The binder covers a mostly helical surface of an excisionase-family DNA-binding domain protein from Actinomycetes, where exposed nonpolar side chains lie beside a short, asparagine-rich loop. The binder is an antibody Fv. Its heavy- and light-chain residues are marked HC and LC and numbered sequentially along each chain, and residues without a prefix belong to the target. All structures and binding outcomes described here come from computation, not experiment.

Target sequence: MTIAHPNTAQRPGDPRAAAPRQAERLMTPGQVAALFNVNPKTVTRWAGAGLLGSVRTPGGHRRFRASEVFALLNQNTTQ

Starting design: VH: QVQLVQSGAEVKKPGASVKVSCKAFGYTSIHDAIHWVRQAPGQGLEWVGWISLLEGYPNYAQKFQGRVTMTRDTSISTAYMELSRLRSDDTAVYYCARRRRGNPGLDIWGQGTMVTVSS VL: DIQMTQSPSSVSASVGDRVTIACRASESVLFLLNWYQQRPGKAPQLLIYAASRLQSGVPSRFSGSGSGTDFTLTINSLQPEDFATYYCQQALDLPSTFGGGTKLEIK

This is the structural model for those sequences.
């Protein structure tokens, strides 16, 4: 199955997450990879292909907003 | 549904190796992962590592790094965990368990394989 | 490593009681917290995943709550078959880690 569930298609604009500063909660590629049962390099490839949004730390390391990761997870867990 | 069936109990001497198999029956998804968790007699659960079925990519707890190898053979729906340089404190029941993609829980567990290491 | 601390380590309760088991993480695990039941001599079984989601086939008397570092498993109206040990597990970071367990004795 493709990871091409675009973030935009099911990105809820839903504020119900209630996390105080969800945009500030960041996950490493390894943490994301563990959720999706893939290699961390696969997660990095997703980011490079635009399939999952990422940001970089001052040291240049990729990070992923937890809200986007969990939105994708919630789509999978309800189906 | 999915059932995980593990290989039988093993008795080993210190310094030996053991290889435990975990065969999936029923529905299997290449997008699933197999985790290995052990439990020493009378003790709690300890995570050993996991392997992705699609990529064959393993990840091990640091405690086992260098002594554990996890592999899988998708053609027969079987995952393996091999632990080498066994010592008495490796005596435990070793479980395999499935994690579905995108689900944080280990939803299907094998029956466990008792590995006894005694001099 | 993220350490998971369960309390109490054991609890004794009667059939029909409500029991709450706590699990505390040494750092935030978001909602990636699972609960398992292990009956003597059996493999663990998933009860609750993602902090609060009930696994298919698990009785509705089980519920989970919490996020971040503090989580609870609640068992309403205990039944004789609930005699078991309960474990929490964080699934955010590797190595994945389990709490030390809570043994529930009924009677």
């Amino acid at each position: 199955m493709t990871i091409a569930h675009p973030n935009t298609a099911q990105r809820p604009g839903d504020p119900r997450a209630a996390a105080p500063r969800q945009a500030e909660r960041l996950m490493t590629p390894g943490q994301v990879a563990a959720l999706f049962n893939v290699n961390p390099k696969t997660v990095t490839r997703w980011a490079g292909a635009g399939l999952l949004g990422s940001v970089r730390t001052p040291g240049g390391h990729r990070r992923f907003r937890a809200s986007e990761v969990f939105a994708l997870l919630n789509q999978n867990t309800t189906q | 549904q999915v059932q995980l069936v593990q290989s039988g109990a093993e008795v080993k001497k210190p310094g030996a190796s053991v290889k435990v198999s975990c065969k999936a029956f029923g529905y299997t998804s290449i997008h699933d992962a197999i985790h290995w968790v052990r439990q020493a007699p009378g003790q709690g659960l300890e995570w050993v590592g996991w392997i992705s079925l699609l990529e064959g990519y393993p990840n091990y707890a640091q405690k086992f790094q260098g002594r554990v190898t996890m592999t899988r053979d998708t053609s027969i729906s079987t995952a393996y965990m091999e632990l080498s340089r066994l010592r008495s404190d490796d005596t435990a029941v070793y479980y395999c368990a499935r994690r579905r993609r995108g689900n944080p829980g280990l939803d299907i567990w094998g029956q466990g394989t008792m590995v006894t290491v005694s001099s | 490593d993220i350490q998971m601390t369960q309390s109490p380590s054991s609890v004794s309760a009667s059939v029909g009681d409500r029991v709450t088991i706590a699990c505390r993480a040494s750092e935030s695990v978001l909602f990636l917290l699972n609960w398992y039941q292990q009956r003597p001599g059996k493999a663990p079984q998933l009860l609750i995943y993602a902090a609060s989601r009930l696994q298919s086939g698990v009785p509705s008397r089980f519920s989970g709550s919490g996020s971040g570092t503090d989580f609870t498993l609640t068992i309403n109206s205990l039944q004789p078959e609930d005699f078991a040990t309960y474990y929490c597990q964080q699934a955010l970071d590797l190595p994945s880690t389990f709490g030390g367990g809570t043994k529930l004795e009924i009677k």

In the starting model, HC H31, HC A33, HC W50 and HC R99 surround N37 in the target loop, while HC E55 and HC Y57 cover the stretch from V38 to T42. The light chain rests on Q31, A34 and F70. Each mutant is built from and compared with the incumbent, the best design up to that point.

HC D32→Q alters a CDR-H1 aspartate that only grazes N37. In the prediction, it renders the binder neither more nor less potent, and it is not retained. The glutamine hydrogen-bonds to the Q79 backbone, HC W50 reaches A33, and HC R99 adds hydrogen bonds to N37 and the L35 backbone. These additions bring no evident gain, perhaps because new polar contacts largely replace bonds to water.

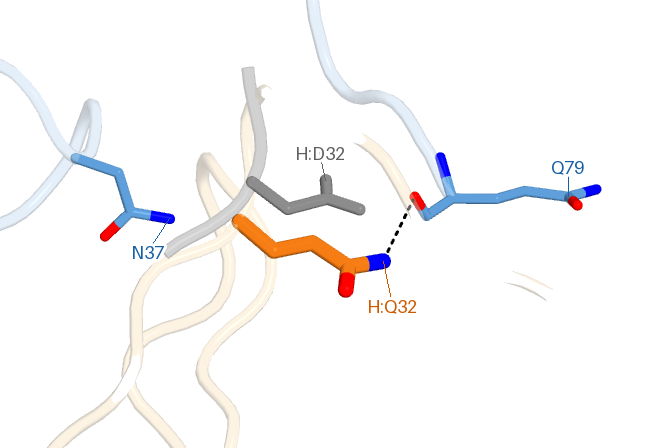
HC D32→Q near N37 and Q79, with the old side chain in gray, the new one in orange and target residues in blue. Dashes in these pictures mark polar contacts in a single prediction; some don't hold up in repeat predictions, and the text doesn't count them.

HC S52→R + LC L32→V replaces a CDR-H2 serine at the edge of N37 and a CDR-L1 leucine lying against F70. Relative to the incumbent, the pair seems to strongly disfavor modelled complex formation and is dropped. No reliable pose emerges. Arginine may crowd the target loop, and the shorter valine may fall short of F70, but the effects cannot be separated.

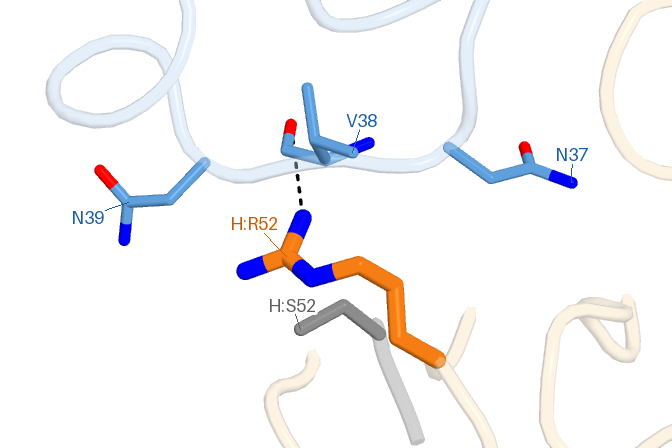
HC S52→R beside target residues N37, V38 and N39.

HC S52→K + HC R101→Y changes the same serine along with a CDR-H3 arginine that leans on F36. In silico, this should lower affinity, so the starting design stands. The binder cannot be placed with confidence. Both long, cationic replacements for HC S52 accompany a loss, which suggests limited room there, although neither is tested alone.

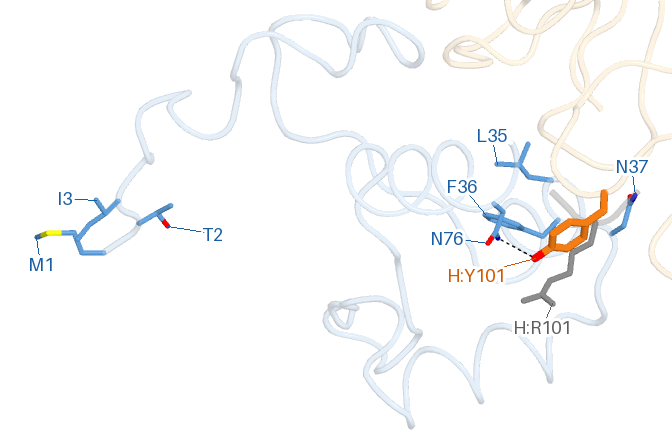
HC R101→Y with nearby target residues, including L35, F36, N37 and N76.

HC Y57→Q removes a CDR-H2 ring that sits against N39 and P40. The computed annotation is affinity-reducing, and the tyrosine stays. The new geometry is uncertain, but this single mutation ties the loss to one position. Aromatic rings stack well on proline, and a flexible amide probably cannot replace that flat surface.

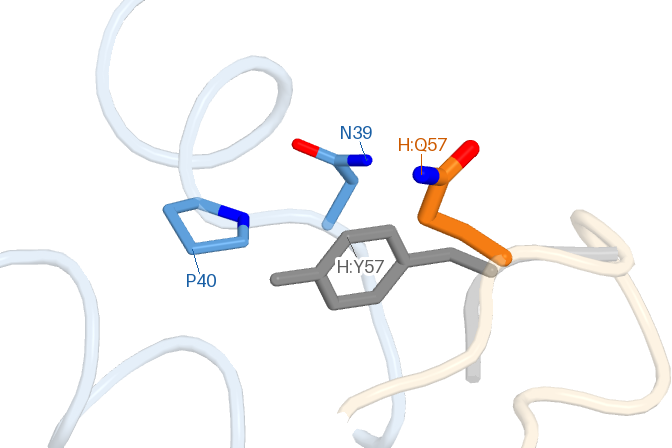
HC Y57→Q next to target residues N39 and P40.

HC R99→I + LC L30→Q exchanges a CDR-H3 arginine, which contacts L35 and hydrogen-bonds to the A34 backbone and through its own backbone to N37, and a CDR-L1 leucine touching F70. Against the incumbent, the pair is predicted to leave a poorer binder and is set aside. With no dependable pose, the cause is open, though isoleucine has no side-chain donor to offer the target backbone.

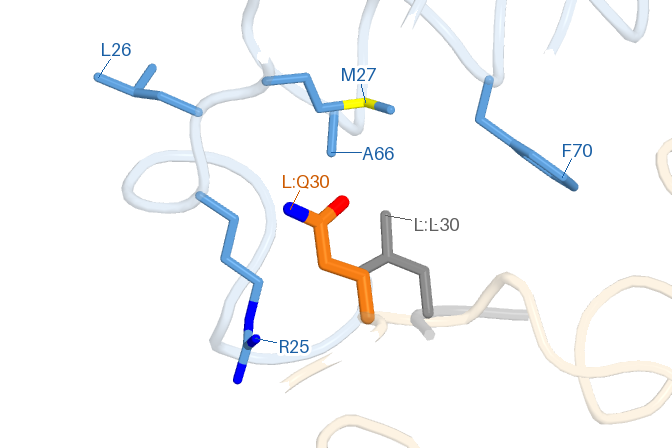
LC L30→Q among target residues R25, L26, M27, A66 and F70.

HC G102→L adds a side chain to a CDR-H3 position whose contact is a backbone-to-backbone hydrogen bond with L35. The mutation is predicted to render the binder far more potent, and this mutant becomes the incumbent. The leucine preserves that bond and settles against L35, F36 and N76. The gain likely comes from burying nonpolar surface that glycine leaves uncovered.

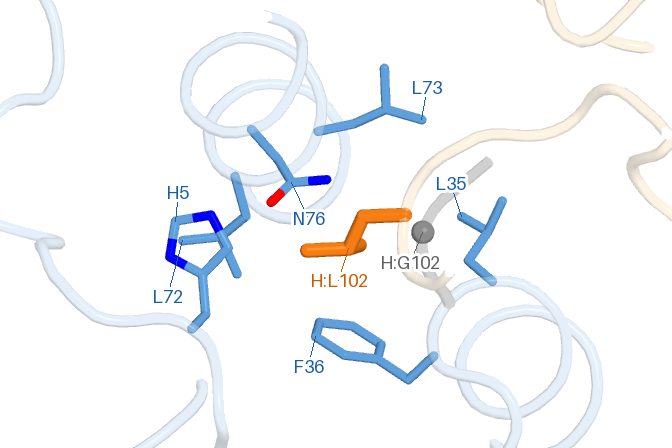
HC G102→L with target residues H5, L35, F36, L72, L73 and N76.

HC Y57→V + LC L32→F changes the tyrosine on N39 and P40 and a leucine that now touches both L35 and F70. In the model, the combination seems to disfavor complex formation sharply, and it is rejected. The valine hardly reaches N39, while the phenylalanine keeps L35 but trades F70 for M27. Loss of the tyrosine ring plausibly contributes, as with HC Y57→Q, and the light-chain change may add to it.

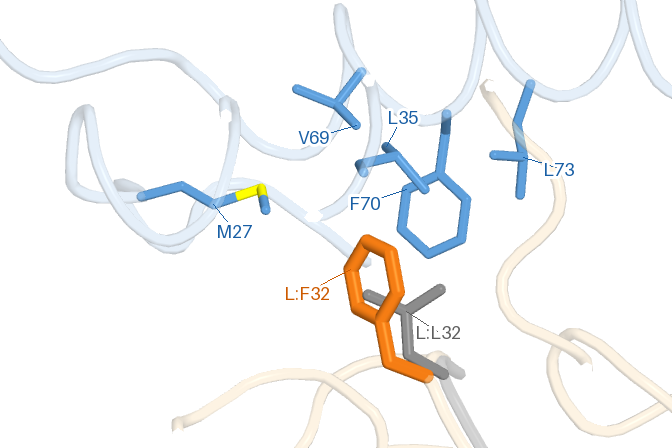
LC L32→F with target residues M27, L35, V69, F70 and L73.

LC L30→E puts an acid in place of a leucine now resting on R25 and F70. In silico, it should not appreciably alter affinity, and the leucine is kept. The glutamate lies against the same residues without forming a salt bridge to R25. LC L94 gains contact with A34 as LC L92 loses Q31. The glutamate's aliphatic stem may be enough for this position.

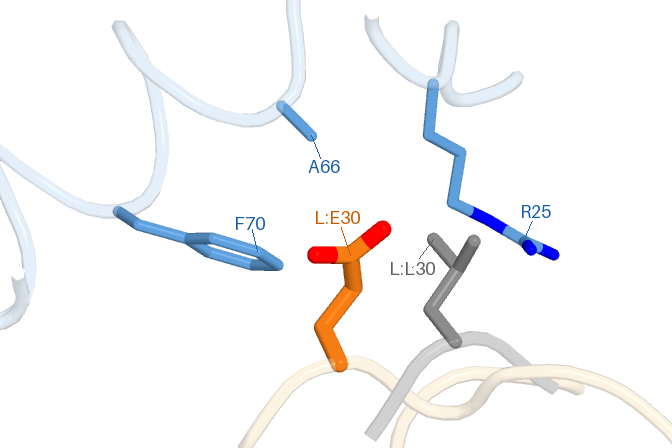
LC L30→E near target residues R25, A66 and F70.

HC L102→G + LC A51→I removes the side chain on L35, F36 and N76 and enlarges a CDR-L2 alanine with no stable target contact. The predicted annotation is strongly affinity-reducing, and the incumbent holds. The pose moves, and the glycine retains only the backbone bond to L35. HC E55 no longer presses against N39, and LC R53 loses its hydrogen bonds to N74 and T77. Since LC I51 also stays clear of the target, the missing leucine is the likelier cause.

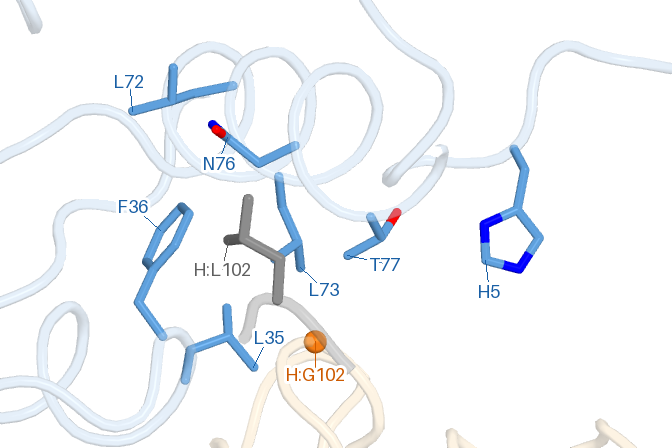
HC L102→G with surrounding target residues, including L35, F36, L72 and N76.

HC R99→K + HC L102→I alters the arginine that engages A34, L35 and N37 and the leucine on L35, F36 and N76. Against the incumbent, the pair is predicted to yield a better binder, and both mutations are carried forward. In a shifted pose, the lysine bonds to the backbone of L35 instead of A34 and adds a hydrogen bond to N37, while the isoleucine moves to I3 and T77. HC R101 gains L73 and a bond to the F36 backbone, LC F31 reaches H5, and LC R53 releases N74 and T77. Lysine may suit the loop better, but so broad a rearrangement lets neither mutation take the credit.

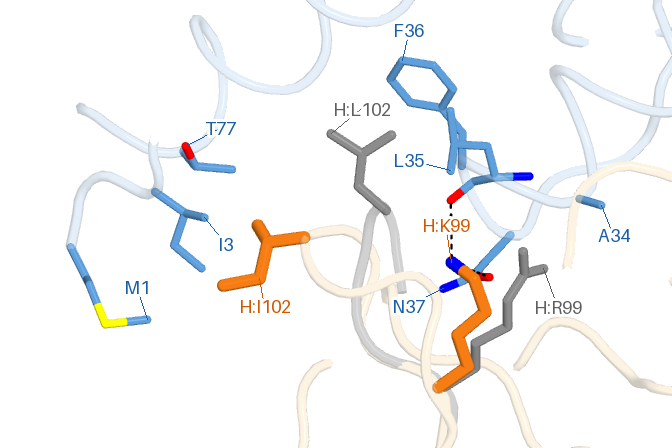
HC R99→K + HC L102→I with target residues including I3, A34, L35, N37 and T77.

HC I102→L + LC F31→E changes the isoleucine on I3 and T77 and a CDR-L1 phenylalanine touching H5, P6 and F70. Together they are expected to render the binder more potent, and this mutant takes over as incumbent. The pose shifts again. The leucine recovers the L35 backbone bond and nestles among L35, F36, L72 and N76, and the glutamate forms a salt bridge with R25 while staying on F70. HC K99 adds a bond to the A34 backbone, HC P104 meets L35 and LC L30 meets M27, whereas HC W50 loses A34 and HC R101 loses L73. Charge pairing and nonpolar burial may both contribute.

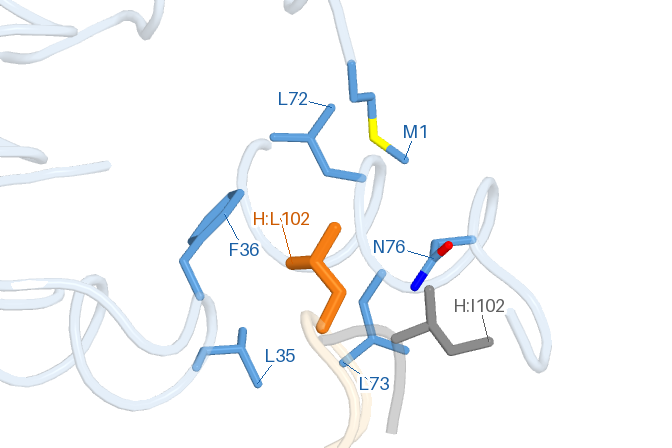
HC I102→L near target residues including L35, F36, L72 and N76, with the old binder superimposed on the new pose.

LC D93→I + LC L94→Q replaces a CDR-L3 aspartate that brushes Q31 and a leucine lying on A34. Relative to the incumbent, modelled complex formation seems unaffected, and neither mutation is adopted. The isoleucine remains marginal to Q31, the glutamine skims G30 and A34, and HC W50 regains A34. This edge of the interface appears to bear little load.

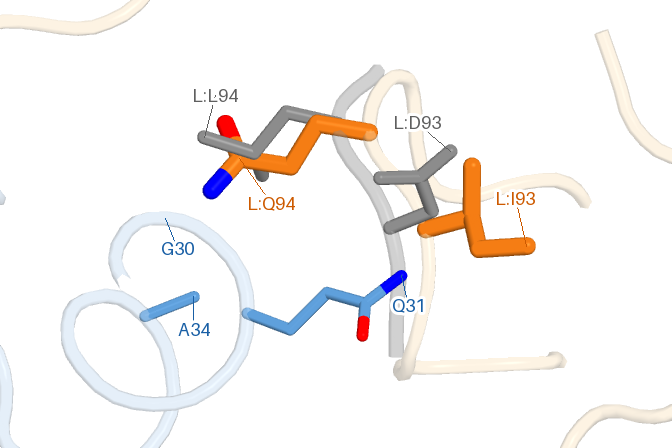
LC D93→I + LC L94→Q beside target residues G30, Q31 and A34.

HC R101→M + HC N103→H changes an arginine that lies on F36 and bonds to its backbone, plus an asparagine in slight contact with L35 and Q79. In silico, affinity should stay about level, and the incumbent remains. The methionine gives up the bond to F36 but keeps the packing, as well as the position's backbone bond to N76. The histidine only grazes L35. The arginine's charged tip therefore looks dispensable.

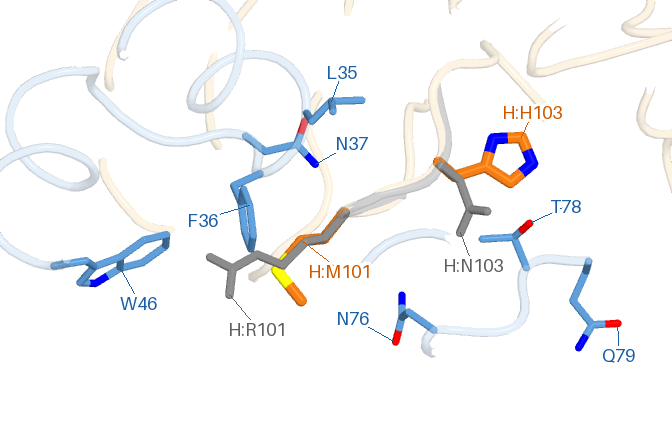
HC R101→M + HC N103→H with target residues including L35, F36, N76 and Q79.

HC P58→T substitutes a CDR-H2 proline that has no persistent contact with the target. The computed annotation is affinity-neutral, and the proline is retained. Threonine is equally uninvolved, and the loop presumably holds its shape without proline's rigidity.

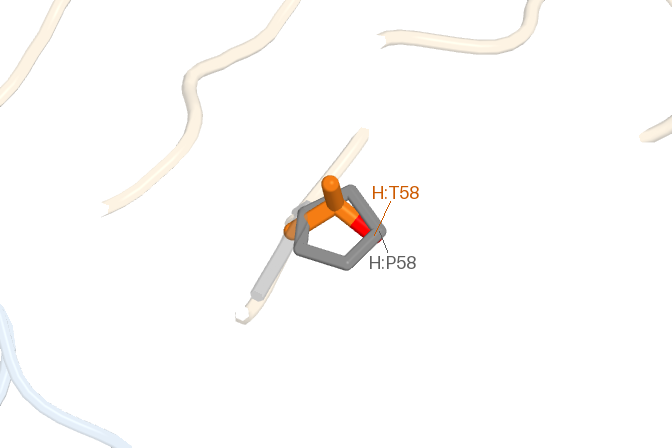
HC P58→T, with no target residue near enough to show.

HC E55→Q + HC R101→L alters the arginine on F36 and a glutamate that touches V38 and N39 and hydrogen-bonds to T42 and the N39 backbone. Against the incumbent, the pair is predicted to leave binding essentially unchanged and is not taken up. Glutamine keeps those bonds and the V38 contact, while leucine keeps the F36 contact and the backbone bond to N76. HC S52 gains a bond to the N37 backbone, and HC P104 leaves L35. Neither mutated position seems to need a charge.

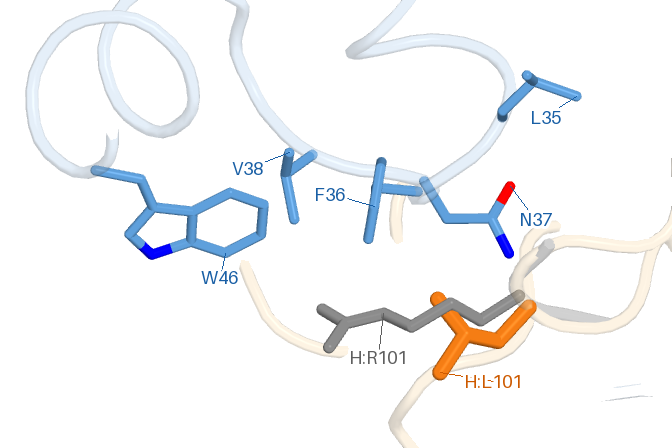
HC R101→L with target residues L35, F36, N37, V38 and W46.

HC K99→Y + HC R101→F places aromatic rings at the lysine bonded to A34, L35 and N37 and the arginine on F36. The prediction is that they render the binder less potent, and they are discarded. The tyrosine keeps only its backbone bond to N37, whereas the phenylalanine makes the same contacts as methionine and leucine did. The lost lysine interactions are thus the more probable cause.

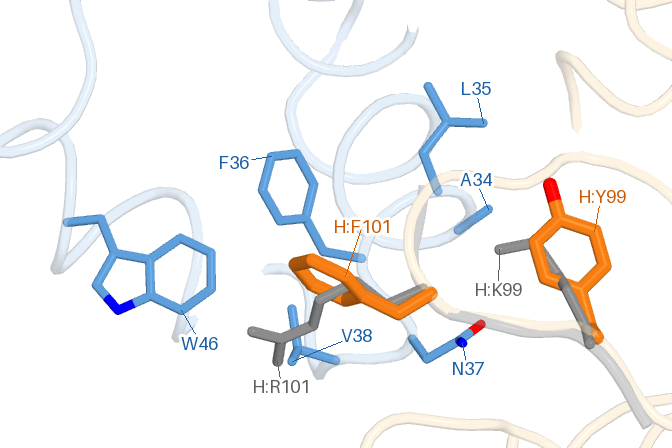
HC K99→Y + HC R101→F with target residues including A34, L35, F36 and N37.

The best design of the series carries HC R99→K + HC G102→L + LC F31→E. It is predicted to bind far better than the starting design, and its interface is modelled with confidence.

Final design: VH: QVQLVQSGAEVKKPGASVKVSCKAFGYTSIHDAIHWVRQAPGQGLEWVGWISLLEGYPNYAQKFQGRVTMTRDTSISTAYMELSRLRSDDTAVYYCARKRRLNPGLDIWGQGTMVTVSS VL: DIQMTQSPSSVSASVGDRVTIACRASESVLELLNWYQQRPGKAPQLLIYAASRLQSGVPSRFSGSGSGTDFTLTINSLQPEDFATYYCQQALDLPSTFGGGTKLEIK

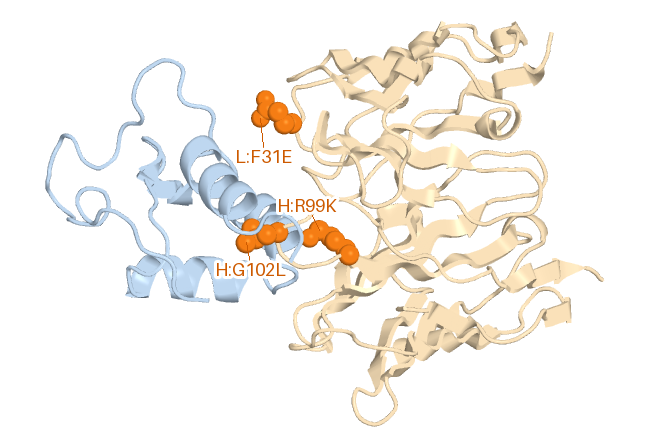
The final complex, with the target in pale blue, the binder in pale orange and side chains that differ from the start as orange spheres.

The predictions favor a binder that anchors CDR-H3 on the target stretch from A34 to N37. The clearest preference is for a sizeable aliphatic side chain at HC 102, where leucine covers L35, F36, L72 and N76. HC 99 appears to need a long, flexible hydrogen-bond donor such as lysine, and HC 57 an aromatic ring against N39 and P40. On the light chain, the favored arrangement has leucine at LC 32 against F70 and glutamate at LC 31 paired with R25, although that glutamate, like the lysine, is never tested alone. HC 55 can be acid or amide while it bonds to N39 and T42, and HC 101 accepts arginine, methionine or leucine over F36. The changes tried at HC 32, HC 58, HC 103, LC 93 and LC 94 make little predicted difference.

The predictions argue against glycine at HC 102 and against removing the ring at HC 57. On the weaker evidence of paired mutations, they also disfavor long cationic residues at HC 52, isoleucine or tyrosine at HC 99, and valine or phenylalanine at LC 32.